# Predicted binding of a nanobody to a CheY-like chemotaxis protein

## The target surface and the starting interface

The surface covered by the binder combines parts of two helices, a short strand between them in sequence, and nearby loops. It belongs to a CheY-like chemotaxis protein from Leeuwenhoekiella, and the sequence shown may be one domain of it. The binder is a nanobody. All structures and binding effects described here are computed predictions, and nothing has been measured.

Target sequence: MPETPTTLSVLAVDDNKLNLILLSQLLKLLGLSSDLAYSGAEAIEKAKFNDYQVIFMDIHMPEIDGFMATQEIRKYNQDVLIFALSADTTKPAIQKGLKSGMNAYLSKPITKDRLVAVLKEYLGDAIISLSA

Starting nanobody: QVQLQESGGGLVQAGGSLRLSCTTSGLTPGIRQMSWFRQAPGEEREFVGAIFRFEDLTDYADSVKGRFTISRDNAKNTFYLQMNSLKTEDTAVYYCAATKFGSDYGESDYQYWGQGTQVTVSS

This is the structural model for those sequences.
């Protein structure tokens, strides 16, 4: 019996709980939910034992930052989409993120429009609800 | 299945311009960047430039900076290499390529390649 999948397996990573609440609320507006991780180490562990399609990865975290977490995840998963979140939008920072294995580099604060744009670019229109 | 097809090669006088196109199909969600490489006869394949998929951020080999420009037209699933101020040393087969890996643009990191298009720059 064929079914069209409507769920996207998402992990949201940030050591700041308010940032995760905001991102989770934006994802809900698009009909999506996410697992949460509060550190780079937790992100690596969850990504190892779960088949996420998308990871939203904060860059600046204590001990294991988003660049290091991405490099660890890429050792065993080349296919998961990893989108950086950072206030640092300088060209060297963006290049570092992309070269470490991230698929896109998004500025903080993340907006609904930017979230829709990146999801459409990589996953197409059908994966998200576009109506408010 | 990812497919890349170059076009637009040909013969051009030194100092002239040429635009190459790379039409893409079947790009997987994991693709992070598309790049141009070139290979002159008897030489190793060398990096020319890259464009990152979402940011449209570009990077170039020193030998072509200021003369070559990469751009993308998502509506046509095409990216371009605009080559200006061409020199005889730009003569090569030009390849478009795509990768899932972030790297220092080593050719071994690219999984998907076009068949190449010849560019010949005469003096």
């Amino acid at each position: 019996m064929p079914e069209t999948p409507t769920t996207l397996s998402v992990l949201a990573v940030d050591d700041n709980k308010l940032n995760l609440i905001l991102l989770s609320q934006l994802l809900k507006l698009l009909g999506l939910s996410s697992d949460l991780a509060y550190s780079g180490a937790e992100a690596i562990e969850k990504a190892k034992f779960n088949d996420y399609q998308v990871i939203f990865m904060d860059i600046h975290m204590p001990e294991i930052d988003g660049f290091m977490a991405t490099q660890e995840i890429r050792k065993y998963n080349q296919d998961v989409l990893i989108f950086a979140l950072s206030a640092d939008t300088t060209k060297p920072a963006i290049q570092k993120g992309l070269k470490s294995g991230m698929n896109a580099y998004l500025s903080k604060p993340i907006t609904k429009d930017r979230l829709v744009a990146v999801l459409k670019e990589y996953l197409g229109d059908a994966i998200i609800s576009l109506s408010a | 299945q990812v497919q890349l097809q170059e076009s637009g090669g040909g013969l051009v006088q030194a100092g002239g311009s040429l635009r190459l196109s790379c039409t893409t199909s079947g790009l997987t969600p994991g693709i992070r960047q598309m790049s141009w490489f070139r290979q002159a006869p008897g030489e190793e394949r060398e990096f020319v430039g890259a464009i990152f998929r979402f940011e449209d951020l570009t990077d170039y080999a020193d030998s072509v900076k200021g003369r070559f420009t990469i751009s993308r037209d998502n509506a046509k699933n095409t990216f371009y290499l605009q080559m200006n101020s061409l020199k005889t040393e730009d003569t090569a087969v030009y390849y478009c390529a795509a990768t899932k890996f972030g790297s220092d643009y080593g050719e071994s990191d690219y999984q998907y390649w076009g068949q190449g298009t010849q560019v010949t720059v005469s003096s």

Residues are numbered sequentially along each chain shown, not by an antibody scheme.

The target offers a hydrophobic patch (I94, L98, A104, L106, A117, V118, Y122) bordered by charged residues, including K91, K99, R114 and E121. In the starting design, CDR2 covers most of this patch. Binder F54 packs against A104, L106, A117, V118 and Y122, while binder R53 forms a salt bridge with E121. CDR1 lies near the target's G101, M102 and N103. CDR3 reaches D79 through K100 and Q78 through F101. Framework residue R72 also pairs with E121.

## CDR1 and CDR2 near L98 and Y122

The first mutant is P29E/G102S/S103P. In the starting design, P29 in CDR1 packs on the target's L81, while G102 and S103 in CDR3 make only light contact around K99. The triple substitution is likely to be detrimental to binding, relative to the incumbent. E29 now packs on Y122 and its backbone hydrogen-bonds there, but S102 has no lasting contact and P103 only grazes Q95. The pose shifts, and binder R32 loses its hydrogen bond to the backbone of G101. That loss may outweigh the gain at Y122, though the three changes cannot be separated. The starting design remains the incumbent.

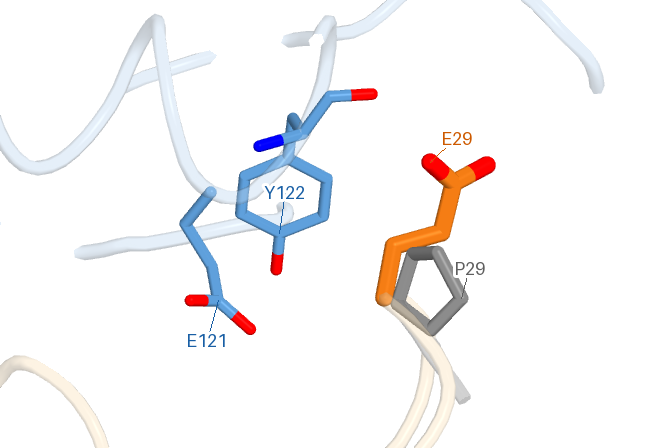
Close-up of P29E, with the old side chain in gray, the new one in orange and target residues E121 and Y122 in blue. Only one of the repeated predictions is pictured each time, with dashes for its possible hydrogen bonds; the text goes by what most predictions agree on, which may be fewer bonds.

The next mutant, R53H/F54S/E55F, changes three neighbors in CDR2. R53 pairs with E121 and packs on Y122, F54 fills the hydrophobic patch, and E55 packs on L98 and A104 while hydrogen-bonding to the backbone of the target's Y105. The mutant is predicted to bind far less avidly than the incumbent. The model settles on no reliable placement, so no new contacts can be read. A plausible reason is that serine is too small and polar to replace phenylalanine among hydrophobic residues. The incumbent is unchanged.

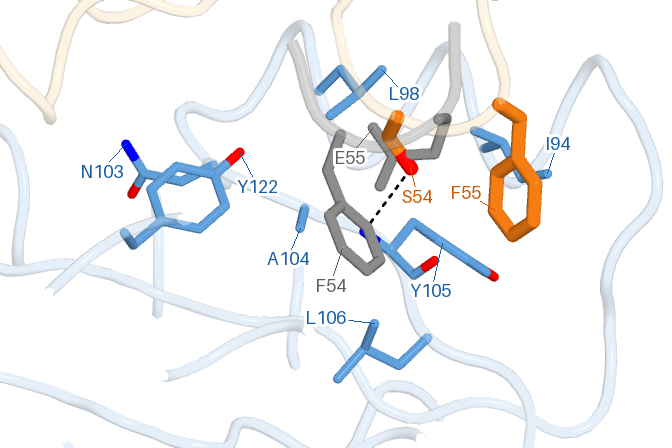
Close-up of F54S and E55F, with target residues I94, L98, N103, A104, Y105, L106 and Y122.

P29F/I31F/R32I rewrites part of CDR1. P29 packs on L81 and I31 lightly touches Y122. R32 packs on G101, M102 and N103 and hydrogen-bonds to the backbone of G101, but its positive charge sits close to the target's R74. Honestly, this mutant looks like an improvement, as modelled. I32 now packs on L98 and N103, while F29 and F31 each make light contact with Y122. The salt bridge between binder K100 and D79 is lost. Removing the like charge near R74 probably helps, although the two new phenylalanines may contribute. All three substitutions carry forward in the new incumbent.

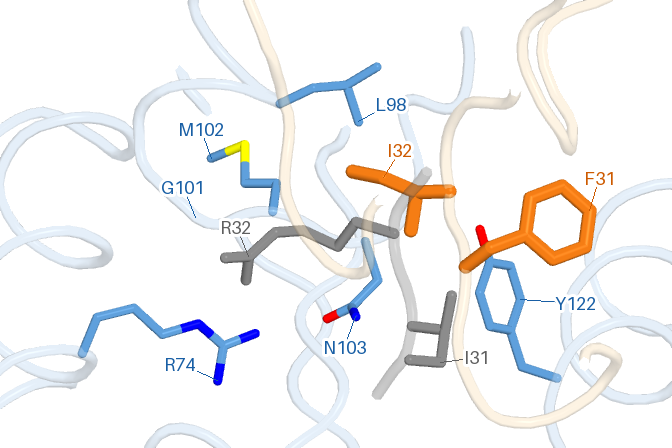
Close-up of R32I and I31F, with target residues R74, L98, G101, M102, N103 and Y122.

M34V/F52Y/L57M follows. M34 has no steady target contact, F52 packs on I94, Q95 and L98, and L57 packs on I94. The substitutions are expected to make the binder stickier toward the target. After a shift in pose, Y52 packs on L98 alone, but M57 reaches both K91 and I94. Binder F54 adds contact with I94, and the backbone of G30 hydrogen-bonds to N103. R53 gives up its salt bridge with E121 but still hydrogen-bonds to that residue's backbone. Methionine's longer side chain may explain the extra contact at K91; the overall gain cannot be assigned to one substitution. V34, Y52 and M57 join the incumbent.

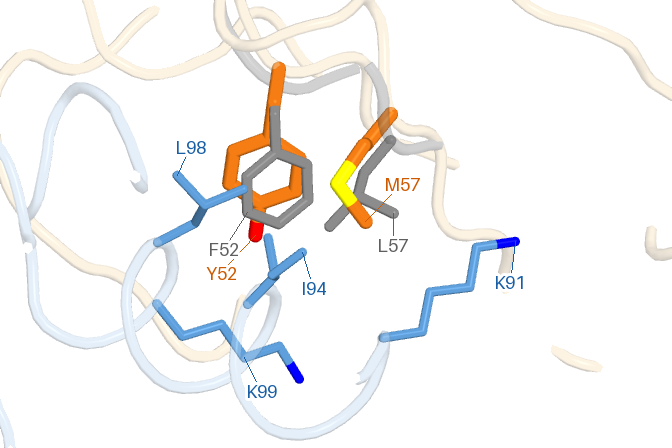
Close-up of F52Y and L57M, with target residues K91, I94, L98 and K99.

## CDR2 and CDR3 beside E121 and K99

In Y52F/R53M/S103V, the residues replaced are Y52, which packs on L98; R53, which hydrogen-bonds to the backbone of E121 and packs on Y122; and S103, whose backbone pairs with that of K99. Of the two, the better predicted binder is the incumbent, by a wide margin. F52 still packs on L98, but M53 finds no steady partner and V103 only brushes K99 and S100. Methionine lacks arginine's charge and N–H groups, which probably accounts for the contacts lost at position 53. The incumbent stays.

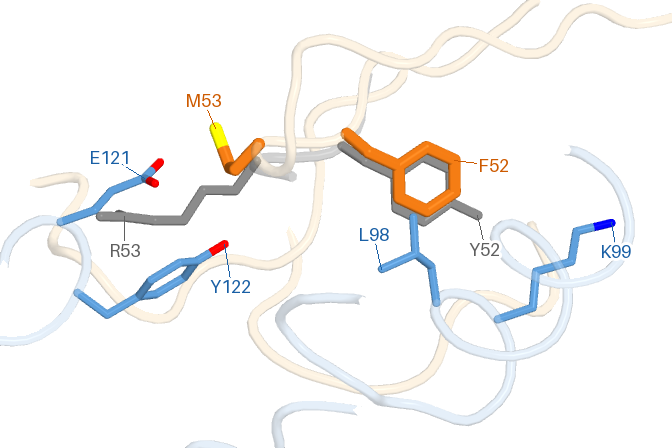
Close-up of Y52F and R53M, with target residues L98, K99, E121 and Y122.

R53G/K100D/S103G again alters R53 and S103, with the contacts just described, and adds K100, which packs on Q78 and forms a salt bridge with D79. The mutant is likely to be strongly detrimental to binding, relative to the incumbent. G53 and D100 have no steady contact, and G103 lightly touches K91 and Q95. The pose shifts: F54 gains L106 and A117 but loses I94, and G30 loses its hydrogen bond to N103. At position 100, aspartate reverses the charge opposite D79, so repulsion is a likely contributor. The incumbent is retained.

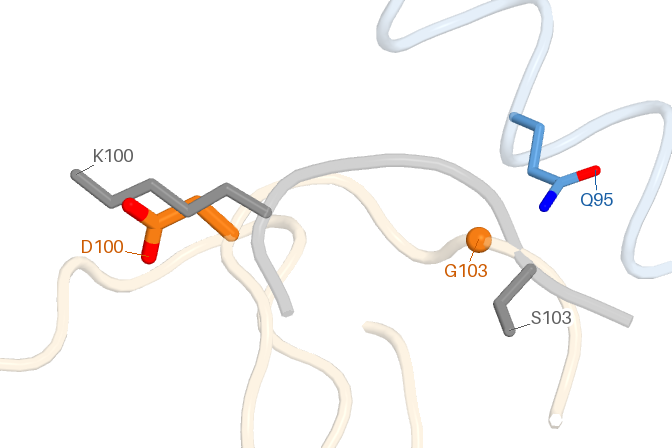
Close-up of K100D and S103G, with target residue Q95.

F29M/I32V/D104V reduces two CDR1 side chains and removes a charge in CDR3. F29 packs on L81 and Y122, I32 packs on G101, and D104 sits lightly against K99. The mutant is predicted to bind far less avidly than the incumbent. None of the three new residues holds a steady contact, and the hydrogen bond from G30 to N103 also disappears. Valine is smaller than isoleucine and methionine has no aromatic ring, so weaker packing in CDR1 is a reasonable inference. None of these substitutions is kept.

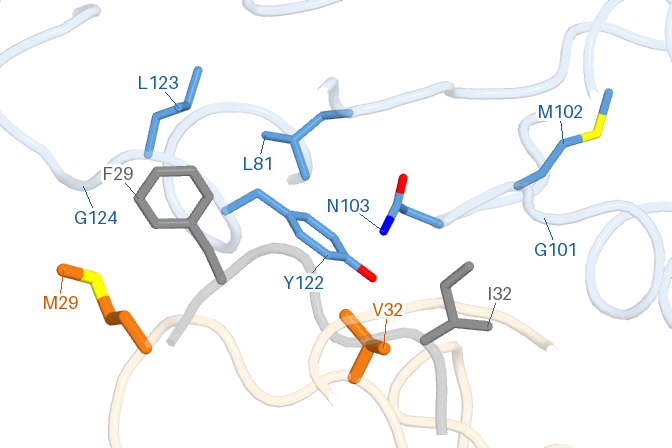
Close-up of I32V and F29M, with target residues L81, G101, M102, N103, Y122, L123 and G124.

R53G/D59T/G102Q combines CDR2 and CDR3. R53 holds the backbone of E121 and packs on Y122, D59 hydrogen-bonds to Q95, and G102 lies lightly along L98 to G101. Honestly, the computed result looks like a large step backward. With no dependable pose, the new contacts remain unknown. The loss of two charged, hydrogen-bonding side chains from CDR2 may matter, but the effect of Q102 cannot be isolated. The incumbent does not change.

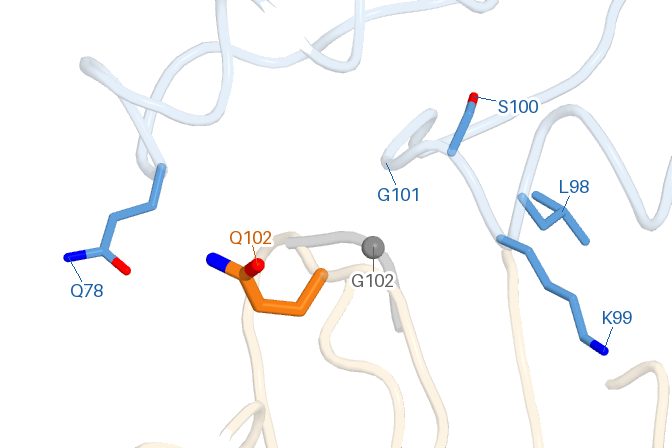
Close-up of G102Q, with target residues Q78, L98, K99, S100 and G101.

## The three loops around L98, K99 and N103

F31K/Y52R/G102T touches all three loops. F31 lightly contacts N103, Y52 packs on L98, and G102 lies lightly along L98 to G101. The substitutions are expected to make the binder much less sticky toward the target. Again the model gives no trustworthy arrangement to inspect. R52 would bring a positive charge to a hydrophobic contact near the target's own K99, a probable disadvantage. The incumbent stands.

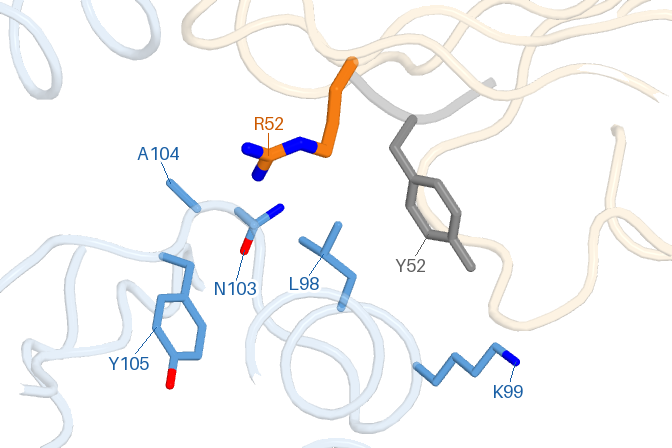
Close-up of Y52R, with target residues L98, K99, N103, A104 and Y105.

In F29G/G30I/Y105A, the starting contacts are F29 on L81 and Y122, the G30 backbone hydrogen bond to N103, and binder Y105 packing on K99. Between the two, the incumbent is predicted to be the better binder by far. No placement is reliable enough to show what replaces these contacts. The mutant removes two aromatic side chains, so lost packing is the simplest inference. The incumbent is kept.

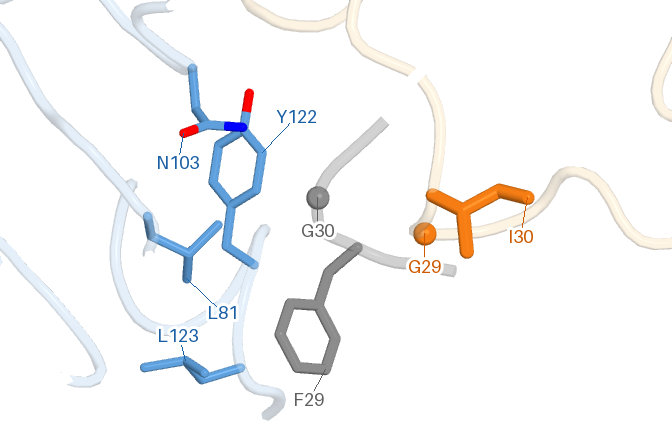
Close-up of F29G and G30I, with target residues L81, N103, Y122 and L123.

I32R/D56G/G102A restores arginine at position 32. I32 packs on G101, D56 has no steady contact, and G102 makes only light contacts. Relative to the incumbent, the mutant is likely to be strongly detrimental to binding. R32 hydrogen-bonds to the backbones of L98, G101 and M102, and R53 regains its salt bridge with E121. Yet F54 loses I94 and L98, G30 loses N103, and A102 still makes only light contacts. R32 also returns a like charge to the vicinity of R74, which may offset its added hydrogen bonds. The incumbent remains in place.

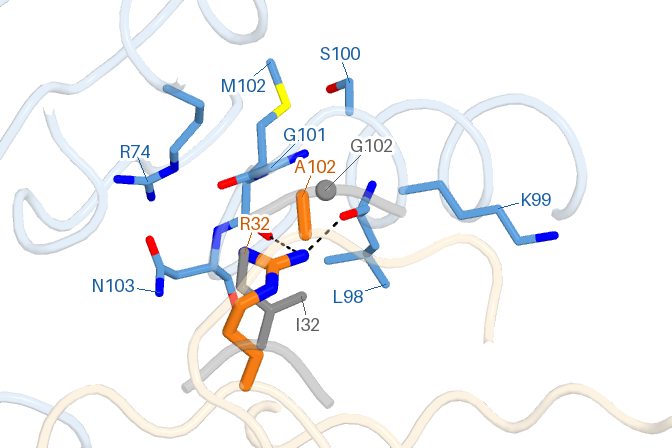
Close-up of I32R and G102A, with target residues R74, L98, K99, S100, G101, M102 and N103.

E55Q/S103Q/Y105G changes E55, which lightly touches R114; S103, whose backbone pairs with K99; and binder Y105, which packs on K99. The mutant is predicted to bind far less avidly than the incumbent. Q55 gains packing on I94 and the target's Y105, plus a hydrogen bond to the latter's backbone. However, Q103 only grazes K99, G105 makes no steady contact, and the shifted pose costs F29 its packing on Y122. Glycine cannot replace tyrosine's aromatic packing, a likely part of the loss. The incumbent is unaltered.

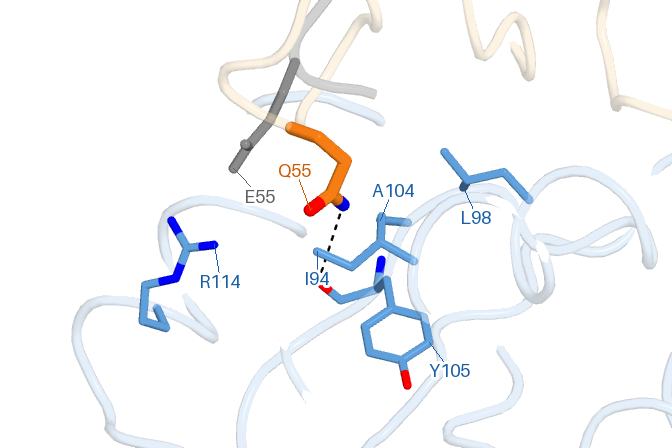
Close-up of E55Q, with target residues I94, L98, A104, Y105 and R114.

## CDR2 and CDR3 along the K91 to K99 helix

R53V/G102Y/Q111D begins from R53 on E121 and Y122, G102 lightly touching L98 to G101, and Q111 lightly touching Q78. Honestly, this mutant looks like an improvement in the predictions. Y102 packs on Q95, L98 and K99, while V53 only skims E121 and D111 has no steady contact. In the shifted pose, Y52 gains a hydrogen bond to Q95, and the G30 backbone pairs with that of E121 instead of bonding to N103. Tyrosine supplies a large aromatic side chain where glycine had none, a likely source of benefit, though the substitutions were not tested apart. V53, Y102 and D111 enter the incumbent.

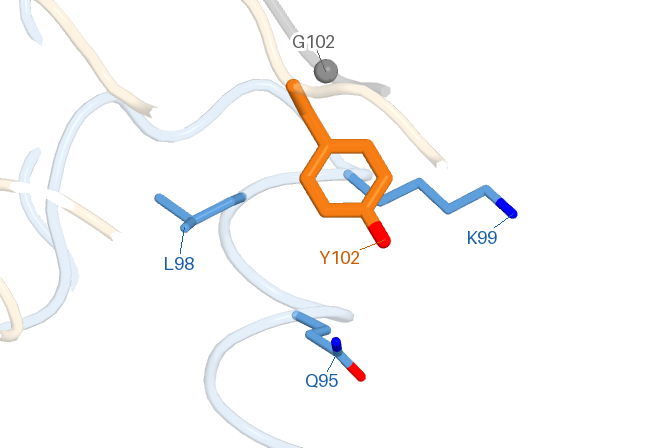
Close-up of G102Y, with target residues Q95, L98 and K99.

Y52R/F54Y/T58Q stays within CDR2. Y52 hydrogen-bonds to Q95 and packs on Q95 and L98; F54 packs on A104, L106, R114, A117 and V118; and the T58 backbone hydrogen-bonds to K91. The substitutions are expected to make the binder far less sticky toward the target. No settled pose emerges. Y54 adds a polar hydroxyl to a largely hydrophobic contact, which may be poorly tolerated, but R52 and Q58 could also be responsible. The incumbent holds.

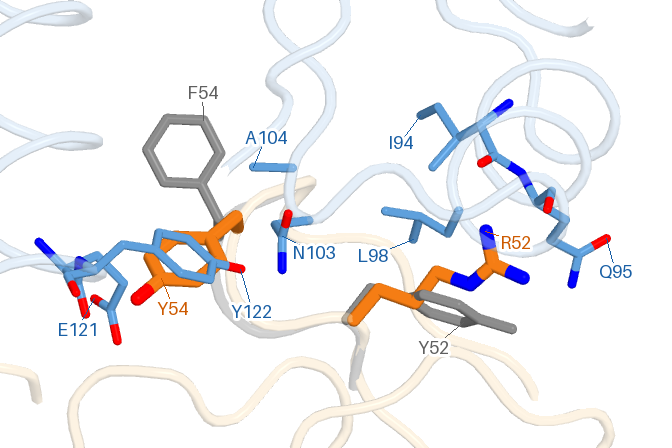
Close-up of F54Y and Y52R, with target residues I94, Q95, L98, N103, A104, E121 and Y122.

Y52L/V53I/D59L replaces Y52, with its contacts to Q95 and L98; V53, which skims E121; and D59, which forms a salt bridge with K91. Of this pair, the incumbent is by far the better predicted binder. L52 keeps only L98, I53 still skims E121, and L59 merely touches Q95. M57 gains Q95 and I32 gains Y122, but these do not rescue the prediction. Leucine can form neither the hydrogen bond at position 52 nor the salt bridge at 59, a probable cause. The incumbent persists.

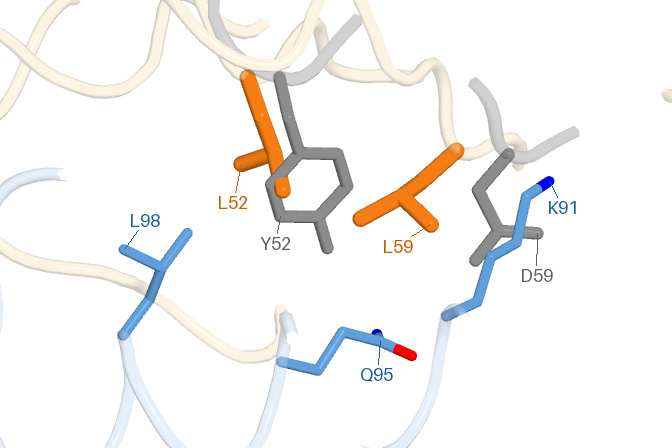
Close-up of Y52L and D59L, with target residues K91, Q95 and L98.

F29W/D59T/D104E starts from F29 packed on Y122, L123 and G124, and from salt bridges between D59 and K91 and between D104 and K99. The mutant is likely to be strongly detrimental to binding, relative to the incumbent. W29 retains all three of F29's contacts, but T59 only touches K91 and Q95, E104 has no steady partner, and Y102 loses Q95. The missing salt bridges are the likeliest explanation. The contacts do not show why glutamate, which keeps the negative charge, fails to hold K99. None of the three substitutions is adopted.

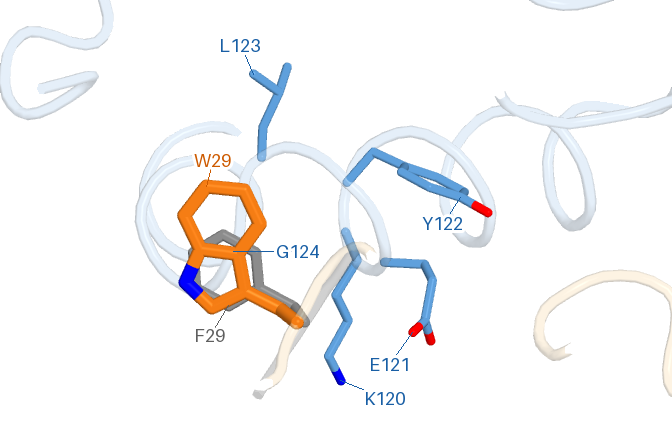
Close-up of F29W, with target residues K120, E121, Y122, L123 and G124.

The best design overall is therefore the one carrying P29F/I31F/R32I/M34V/F52Y/L57M/R53V/G102Y/Q111D. It is predicted to bind far better than the starting nanobody.

Final nanobody: QVQLQESGGGLVQAGGSLRLSCTTSGLTFGFIQVSWFRQAPGEEREFVGAIYVFEDMTDYADSVKGRFTISRDNAKNTFYLQMNSLKTEDTAVYYCAATKFYSDYGESDYDYWGQGTQVTVSS

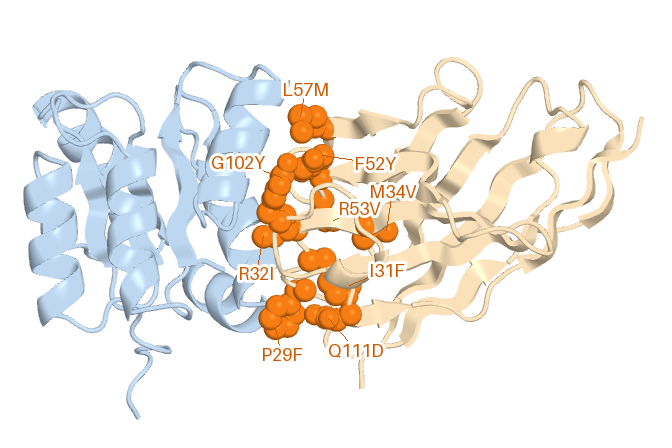
The whole final complex, with the target in pale blue, the binder in pale orange and the side chains that differ from the start as orange spheres.

## What this target wants from a binder

The predictions favor a hydrophobic center held by charged contacts at its edges. Binder F54 is central, packing on A104, L106, R114, A117 and V118; both mutants that replace it, with serine or tyrosine, fare far worse, though always alongside other changes. Y52 suits the L98 and Q95 region by combining an aromatic ring with hydrogen-bonding ability. Arginine and leucine there accompany large losses, as does phenylalanine, although phenylalanine keeps the L98 contact.

In CDR1, phenylalanine at 29 is favored beside Y122, L123 and G124. Glutamate, methionine, glycine and tryptophan all appear in weaker mutants, but tryptophan keeps the same contacts and may not be at fault. Isoleucine at 32 is preferred to arginine, whose charge lies near R74; valine also appears in a losing combination.

In CDR3, tyrosine at 102 is the only replacement for glycine found in an improved design. It packs along Q95, L98 and K99, while serine, glutamine, threonine and alanine all occur in weaker mutants. Binder Y105 is also worth keeping, since its two small replacements both accompany large losses.

Aspartates at 59 and 104 match the positive charges of K91 and K99. Every mutant that alters either one is predicted to be far worse, so keeping both is prudent. M57 supports the same region through K91 and I94.

Position 53 is less certain. Arginine can engage E121, yet valine appears in the best design, while histidine, methionine, glycine and isoleucine appear in weaker ones. Since valine arrived together with Y102, its own value is unresolved.

What to avoid, on these predictions, is added positive charge near R74 or K99, small or polar replacements at the hydrophobic center, and loss of the acidic partners for K91 and K99.